Substitutions in a minibinder against a bacterial nucleotidyl transferase domain protein

The starting design is a 67-residue minibinder whose three helices all rest against the target, a bacterial polymerase nucleotidyl transferase domain-containing protein.

Target sequence: MAQIDPSVIKKASTALRVVSRLASVDGAYLFGSQVEGMSDPWSDIDLAVFVEDFEKWNLRDWVRASVEVQKEAGDDVEVHFFPATALRERDPAGFAAWILTHGVDMRVVANCALSS

Starting binder sequence: SKSFIERLIKRLIRAIKSNPRFFEMFKRYLKDHGYDIDIDDDDDDNSIEIIKEIIEQLKKLLEEIAD

Predicted structure:
């Protein structure tokens, strides 16, 4: 693996699977300390998930998805949600564009289908 | 558990600060629940009181959703 702990990939894959049960996911990227090689065993896992129709979500949708991820993948996984349009439309000032440039595509490091 | 809920609240606050979509979502939620908060300016005094209210409403919402 590209210097990413296999246990991190397993937890991120679990989180992605959880979100995929609740929504249509078009992309997922690892970023933060786990990608930069500055992690320790207690570092959070940062996963960006690009969701179709995210603009239709309300606060309850977000809270439910976050609760389910923490329950199944663990307290150390933080999922950051973005609209799927951010994969196709580049906003150079946006955090999503930074993640797409510097993050690691889950398809590259994990053999998981983004569709369920 | 308290640790589980506290981590979720921390993450939600971070998301609100870093994502305009979540910020608008949360403003709408507060308005729907009777909190007419004008957050157009980042006034430090108003920001602190707004954050405290956000935390209380999030605790209530999490209690409703968490089994």
């Amino acid at each position: 693996m590209a210097q990413i702990d296999p246990s991190v990939i397993k937890k991120a894959s679990t989180a992605l699977r959880v979100v995929s049960r609740l929504a249509s996911v078009d992309g997922a990227y690892l970023f933060g300390s786990q990608v930069e090689g500055m992690s320790d065993p207690w570092s959070d896992i940062d996963l960006a998930v690009f969701v179709e129709d995210f603009e239709k979500w309300n606060l309850r949708d977000w809270v439910r998805a976050s609760v389910e991820v923490q329950k199944e993948a663990g307290d150390d996984v933080e999922v950051h949600f973005f609209p799927a349009t951010a994969l196709r439309e580049r906003d150079p000032a946006g955090f999503a564009a930074w993640i797409l440039t510097h993050g690691v595509d889950m398809r590259v490091v994990a053999n998981c289908a983004l569709s369920s | 558990s308290k640790s589980f809920i506290e981590r979720l609240i921390k993450r939600l606050i971070r998301a609100i600060k870093s994502n305009p979509r979540f910020f608008e979502m949360f403003k709408r939620y507060l308005k729907d629940h009777g909190y007419d908060i004008d957050i157009d300016d980042d006034d430090d005094d108003n920001s602190i009181e707004i954050i405290k209210e956000i935390i209380e409403q999030l605790k209530k919402l999490l209690e409703e959703i968490a089994d």

Binder F4, L8 and L12 in helix 1 lie along the target helix spanning L59 to K71, while binder R7, R11 and R14 meet the target's acidic D44, D75 and E78. Helix 2 covers a largely hydrophobic patch around target F54, L59 and W62, and helix 3 sits over target R60 and V63. All structures, and all judgments of whether binding rises, falls or holds, are computed rather than measured. Each mutant is compared with the parent sequence, meaning the best design up to that point.

The binder carrying F22P+D67N is predicted to underperform the parent sequence in binding the target. Binder F22 originally lies against target F54 and W62, whereas the terminal D67 has no stable contact. The mutant cannot be placed reliably on the target and is dropped. Proline may distort helix 2, although the two substitutions are not separated.

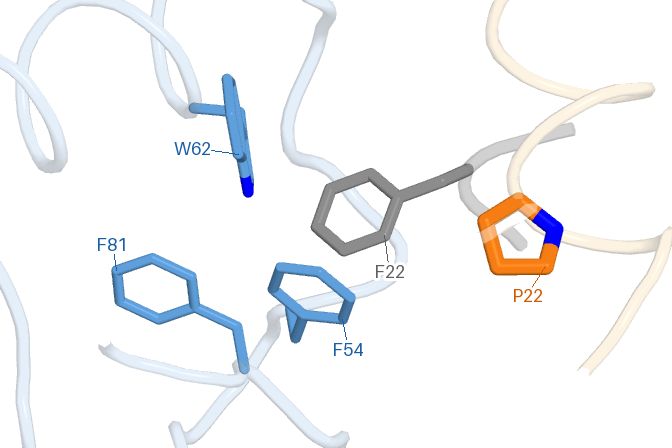
F22P overlaid on the parent's pose, with the old side chain in gray, the new one in orange and target F54, W62 and F81 in blue. Throughout, dashed lines are the polar contacts of just the one model drawn; the text follows the consensus of the predictions, so the two can differ.

Predicted binding by the R14H+Y29Q+L61R mutant trails that of the parent sequence, which is retained. In the parent, binder R14 pairs with target E78, and binder Y29 and L61 both touch target L59. The mutant's placement is uncertain, so its contacts are unknown. Polar side chains may suit target L59 poorly, and an arginine near target R60 could be repelled.

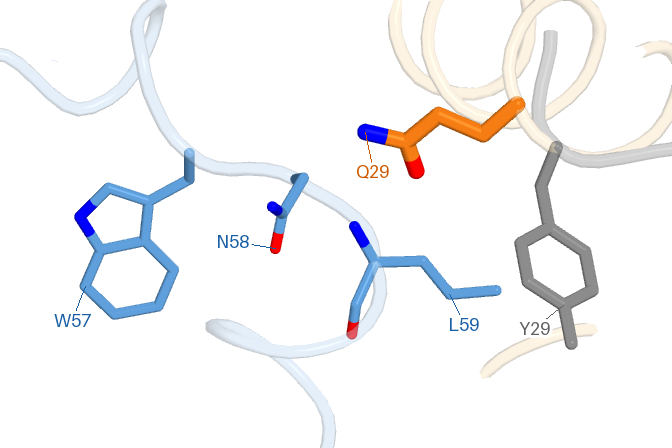
Y29Q overlaid on the parent's pose, with target W57, N58 and L59.

Taken on its own, F22I appears to favor predicted binding strongly, and the mutant becomes the parent sequence. Isoleucine touches target F54 and W62, just as phenylalanine does. Around it, binder A15 and I16 now reach target W62 and binder L12 moves from target L59 to V63, while binder F4 and R11 each give up a contact. The smaller side chain may let helix 1 settle closer to the tryptophan.

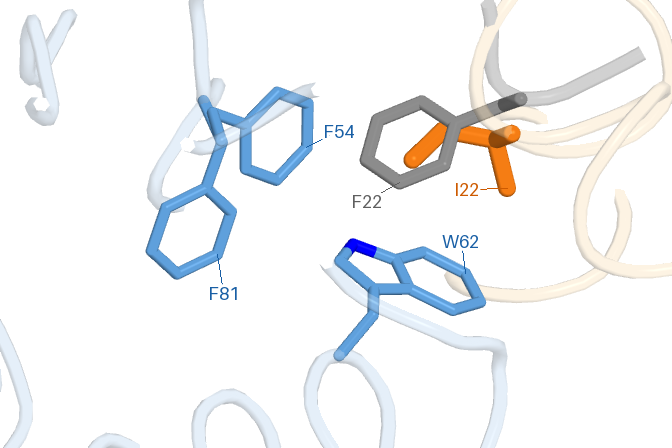
F22I with target F54, W62 and F81.

With R11M, the binder is expected to bind less well than the parent sequence, so arginine stays. Binder R11 forms a salt bridge with target D44 and hydrogen bonds to the backbone of target D75 and V77. Methionine keeps only the packing against target E78, and binder I16 leaves target W62. These losses may explain the decline in this particular parent.

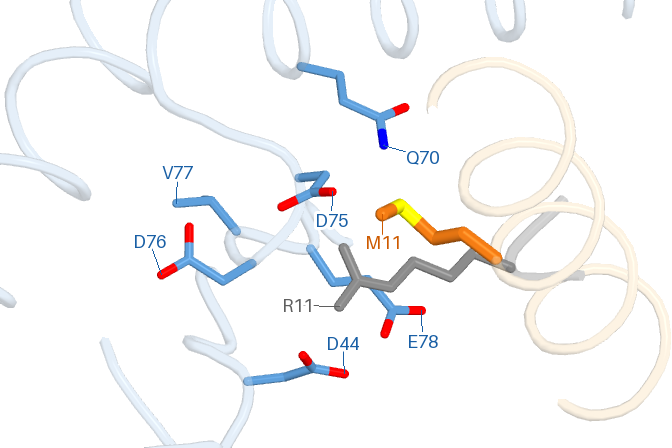
R11M with target D44, D75, V77 and E78.

Modelled binding by the M25A mutant falls below that of the parent sequence, and it is discarded. Binder M25 spans target F54, W57, N58 and L59, but alanine reaches only the last two. New hydrogen bonds from binder R11 and N19 do not make up the difference, suggesting that methionine's reach to the aromatic residues matters.

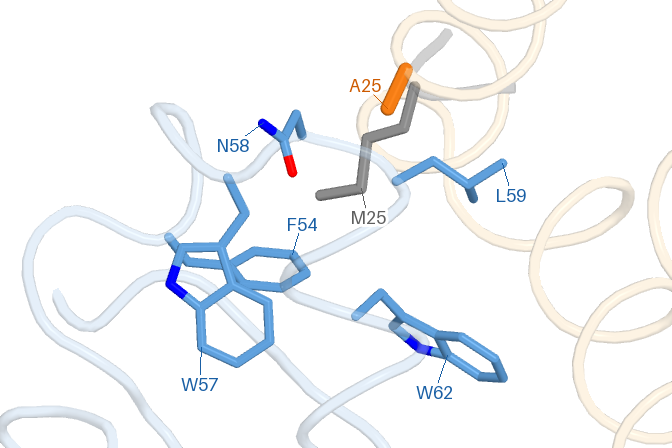
M25A with target F54, W57, N58 and L59.

Taken together, R21I+A66L appears to favor binding in the calculation, and both substitutions are carried forward. Binder I21 keeps the arginine's contacts with target F54 and P83 and adds E55. Binder L66 grazes target V67 and K71, where alanine has no lasting contact. Binder N19 also regains a hydrogen bond to the backbone of target F81, and binder L62 meets target V63. Broader packing may be responsible, but neither substitution can be credited alone.

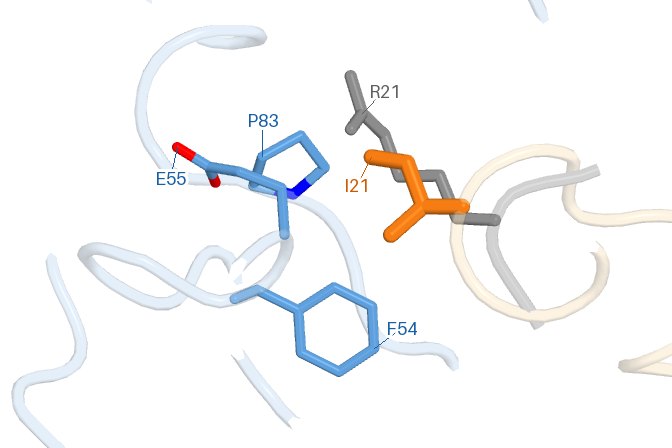
R21I with target F54, E55 and P83.

The binder carrying I21S+L61F+E64D is predicted to underperform the parent sequence and is set aside. Binder S21 keeps target F54 but loses E55 and P83, binder F61 trades target L59 for R64, and the shorter binder D64 no longer pairs with target R60. Binder A15 and I16 also leave target W62. Any of these changes could contribute.

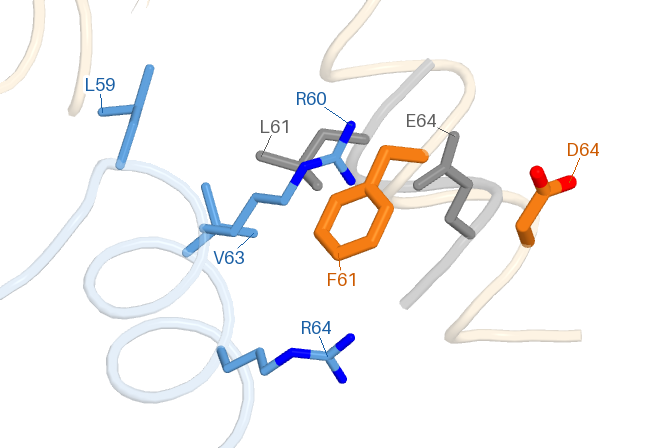
L61F and E64D with target L59, R60, V63 and R64.

Computed binding by the R7M+R14D+N19S mutant resembles that of the parent sequence, which stays in place. Binder M7 lies against target D75 as the arginine does. The salt bridge from binder position 14 to target E78 disappears, as does the hydrogen bond from position 19 to target F81. Such polar contacts may add little because water competes for the same groups.

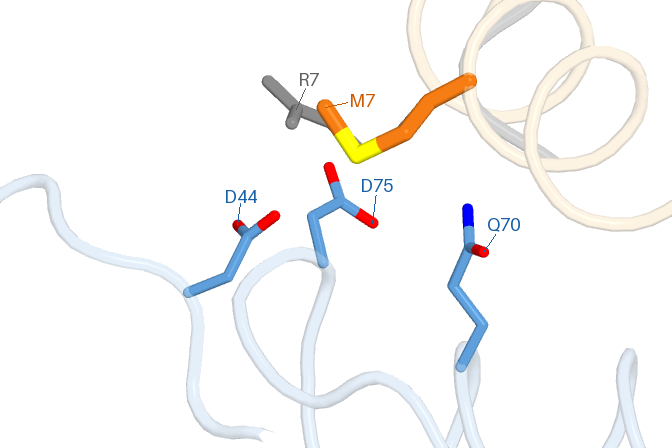
R7M with target D44, Q70 and D75.

As a pair, R7Y+M25V appears to disfavor predicted binding strongly and is rejected. Binder Y7 shifts from target D75 to Q70, while binder F4 loses target Q70 and K71 and binder L8 loses target Q70. Binder V25, like the earlier alanine, reaches only target N58 and L59, giving up F54, W57 and W62. A short side chain here probably hurts again, perhaps compounded by the disturbance along helix 1.

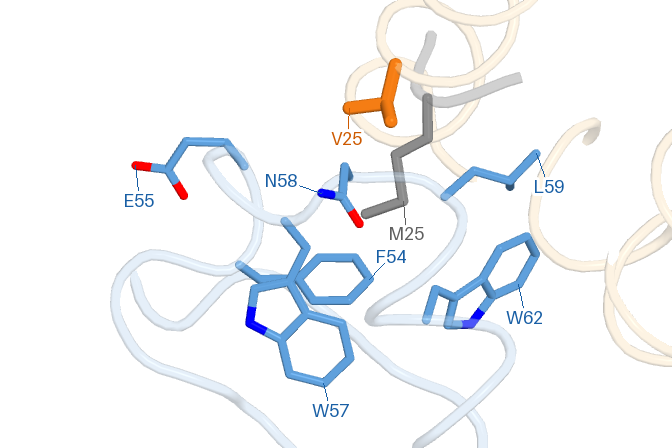
M25V with target F54, W57, N58, L59 and W62.

The binder carrying A15Q+F26M+L62I is predicted to outperform the parent sequence and replaces it. Binder Q15 keeps alanine's contact with target W62 and adds hydrogen bonds to target E78 and the backbone of V79. Binder M26 still touches target L59, while binder position 62 moves from target V63 to V67, which binder L66 now also engages. Both the amide's hydrogen bonds and the fuller cover of the valine could help, but their effects are not isolated.

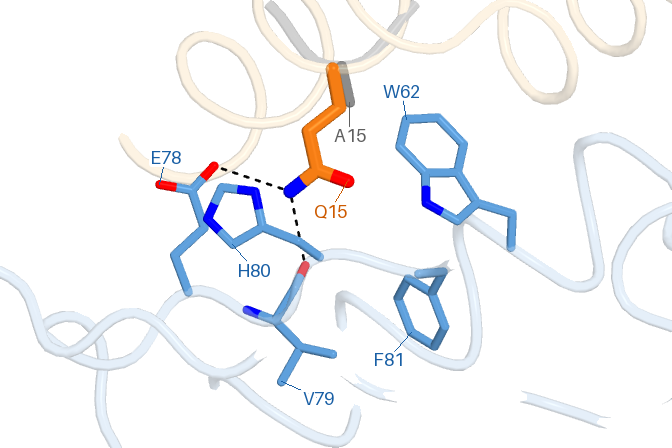
A15Q with target W62, E78 and V79.

Predicted binding by the E64D mutant is similar to that of the parent sequence, so glutamate is kept. Both acids form a salt bridge with target R60. Aspartate can therefore reach in this setting, which suggests that its shorter length was not by itself the trouble in I21S+L61F+E64D.

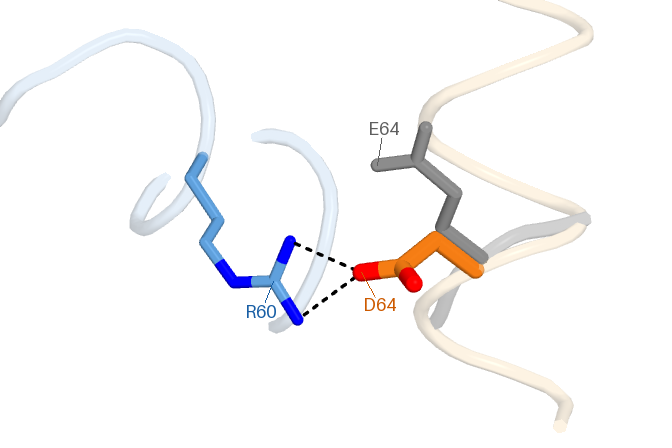
E64D with target R60.

Taken together, R14K+Q15M+I16F appears to be binding-neutral in the model and is not adopted. Binder K14 preserves the salt bridge to target E78, and binder F16 only brushes target W62. Binder M15 gives up glutamine's hydrogen bonds but lies against target W62, E78 and H80, so packing may stand in for polar bonding. Binder R11 meanwhile exchanges its hydrogen bond to target V77 for a salt bridge with E78.

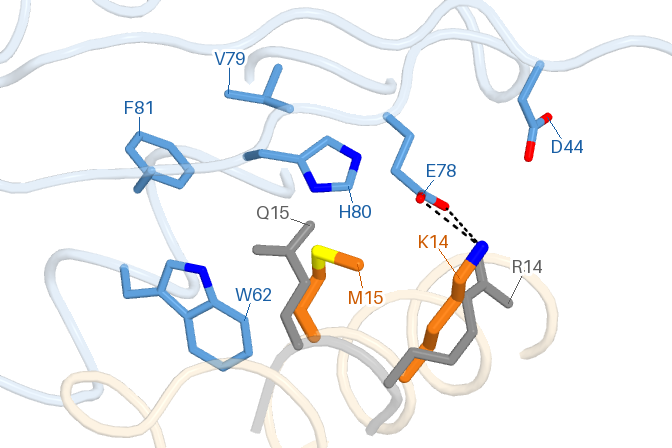
Q15M and R14K with target W62, E78, V79 and H80.

With R7Q+N19W, the binder is expected to match the parent sequence, which remains unchanged. Binder Q7 loses the salt bridge to target D44 but keeps both its packing and its backbone hydrogen bond at target D75. Binder W19 replaces the bond to target F81 with one to H80 and rests against target F82 and F95. The gains and losses may cancel, or each may be small.

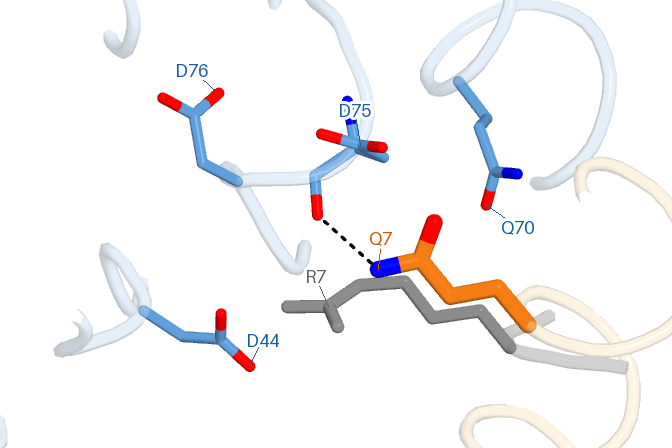
R7Q with target D44 and D75.

Modelled binding by the Y29W+I62V mutant resembles that of the parent sequence, and neither substitution is kept. Binder position 29 still covers target L59, and position 62 still covers target V67. Each exchange preserves the character of the side chain, aromatic in one case and branched aliphatic in the other, which may explain the tolerance.

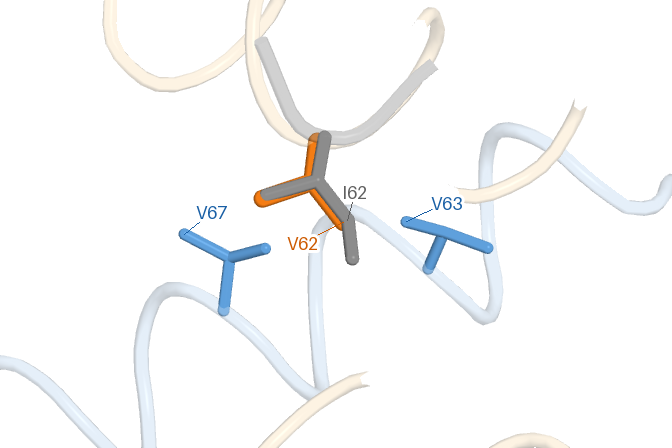
I62V with target V63 and V67.

On its own, I16Y appears to be neutral for predicted binding, and isoleucine stays. Binder I16 touches target W62, whereas tyrosine finds no consistent partner, and binder Q15 also loses its contact with that tryptophan. These particular contacts thus seem dispensable in this parent.

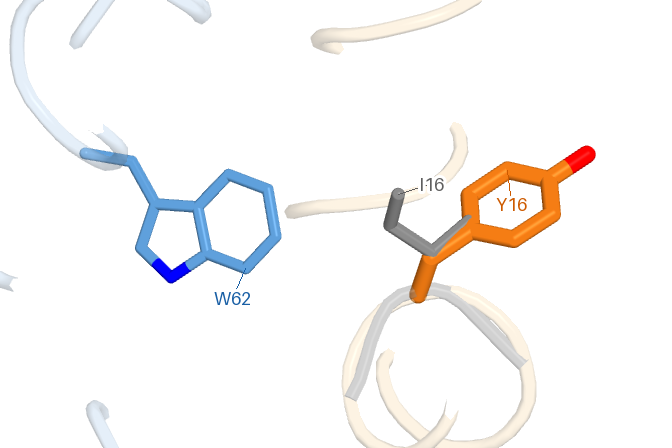
I16Y with target W62.

The binder carrying R7Q+L66F is predicted to underperform the parent sequence and is dropped. Binder Q7 still touches target D75 but loses both the hydrogen bond there and the salt bridge to target D44. Binder F66 moves from target V67 to K71. The earlier tolerance of R7Q casts suspicion on the bulky phenylalanine, although in that mutant glutamine kept its hydrogen bond and N19W may have compensated.

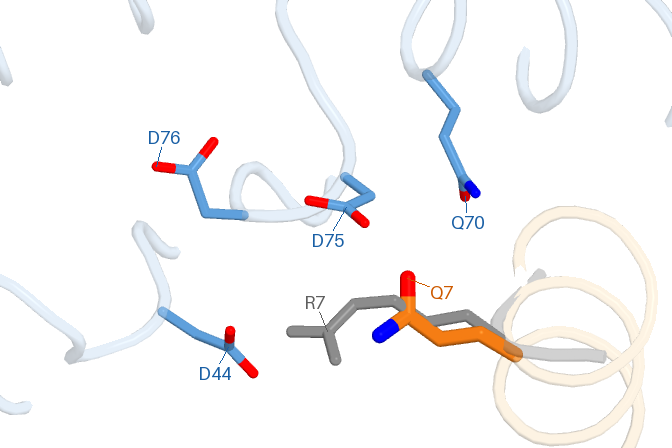
R7Q with target D44, Q70 and D75.

Computed binding by the R11P mutant is close to that of the parent sequence, which is retained. Proline keeps the packing against target E78 but loses the salt bridge to target D44 and the hydrogen bonds to Q70, D75 and V77. Binder F4 gains target V67, and binder L12 loses target V63. The contacts do not explain why a residue that usually strains helices is tolerated when methionine, in an earlier parent, is not.

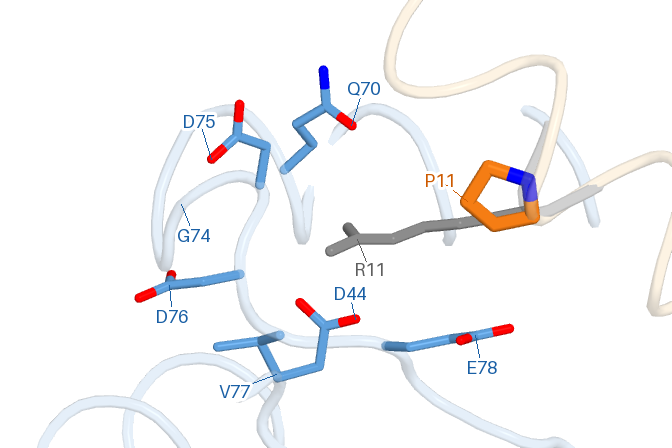
R11P with target D44, Q70, D75, V77 and E78.

In combination, R7F+Q15T+I21R appears to leave predicted binding unchanged and is not carried forward. Binder F7 and T15 stay against target D75 and W62, respectively, but lack the parent's polar bonds. Binder R21 touches only target F54, and binder N19, I22 and M25 each lose a contact. Why so many losses cost so little is not evident from the contacts.

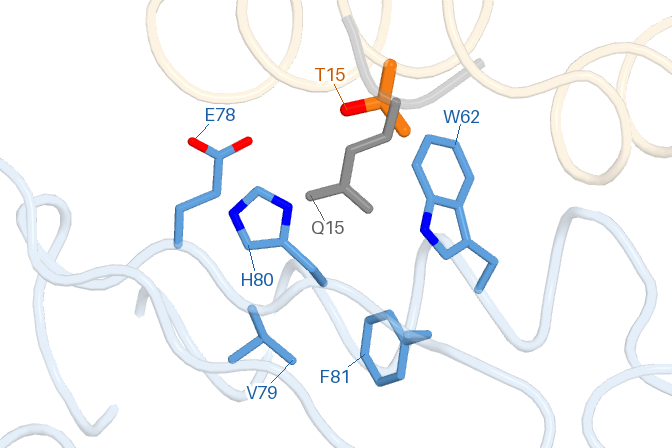
Q15T with target W62, E78 and V79.

The best design overall carries A15Q+R21I+F22I+F26M+L62I+A66L. It has a confidently modelled interface and is predicted to bind far better than the starting design.

Final binder sequence: SKSFIERLIKRLIRQIKSNPIIFEMMKRYLKDHGYDIDIDDDDDDNSIEIIKEIIEQLKKLIEEILD

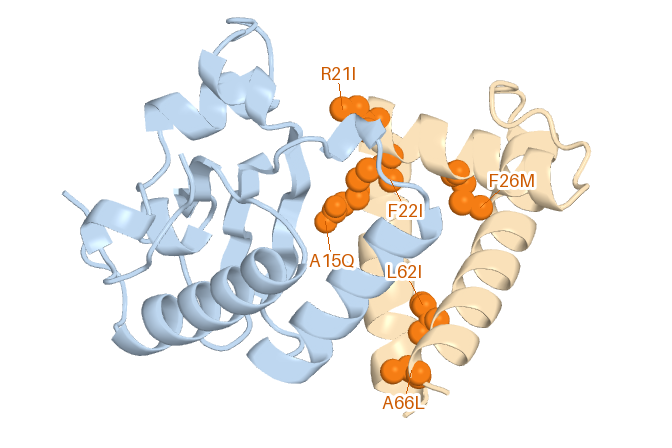
The final complex, with the target in pale blue, the binder in pale orange and the side chains that differ from the start as orange spheres.

The predictions chiefly favor well-fitted hydrophobic cover of target F54, L59 and W62. Isoleucine at binder position 22 gives the one large gain traceable to a single substitution, and position 25 does best with the long, flexible methionine. Binder F4, L8 and L12 line the target helix, though they are never varied. Nonpolar or aromatic residues at binder positions 26, 29 and 61 surround target L59, and aliphatic ones at 62, 65 and 66 cover target V67. Isoleucine at binder position 21 and glutamine at 15 belong to improved combinations, but neither appears indispensable.

At the polar edge, the predictions are more permissive. Binder positions 7, 14 and 19 accept quite different side chains in some combinations, and either acid at 64 can pair with target R60. Arginine is a reasonable choice at binder position 11, facing target D44, although the evidence for its polar bonds is mixed. The predictions argue against short side chains at binder position 25 and methionine at 11. Less certainly, because they occur only alongside other substitutions, they also disfavor proline at 22, tyrosine at 7, phenylalanine at 61 or 66, and polar replacements at 29 and 61.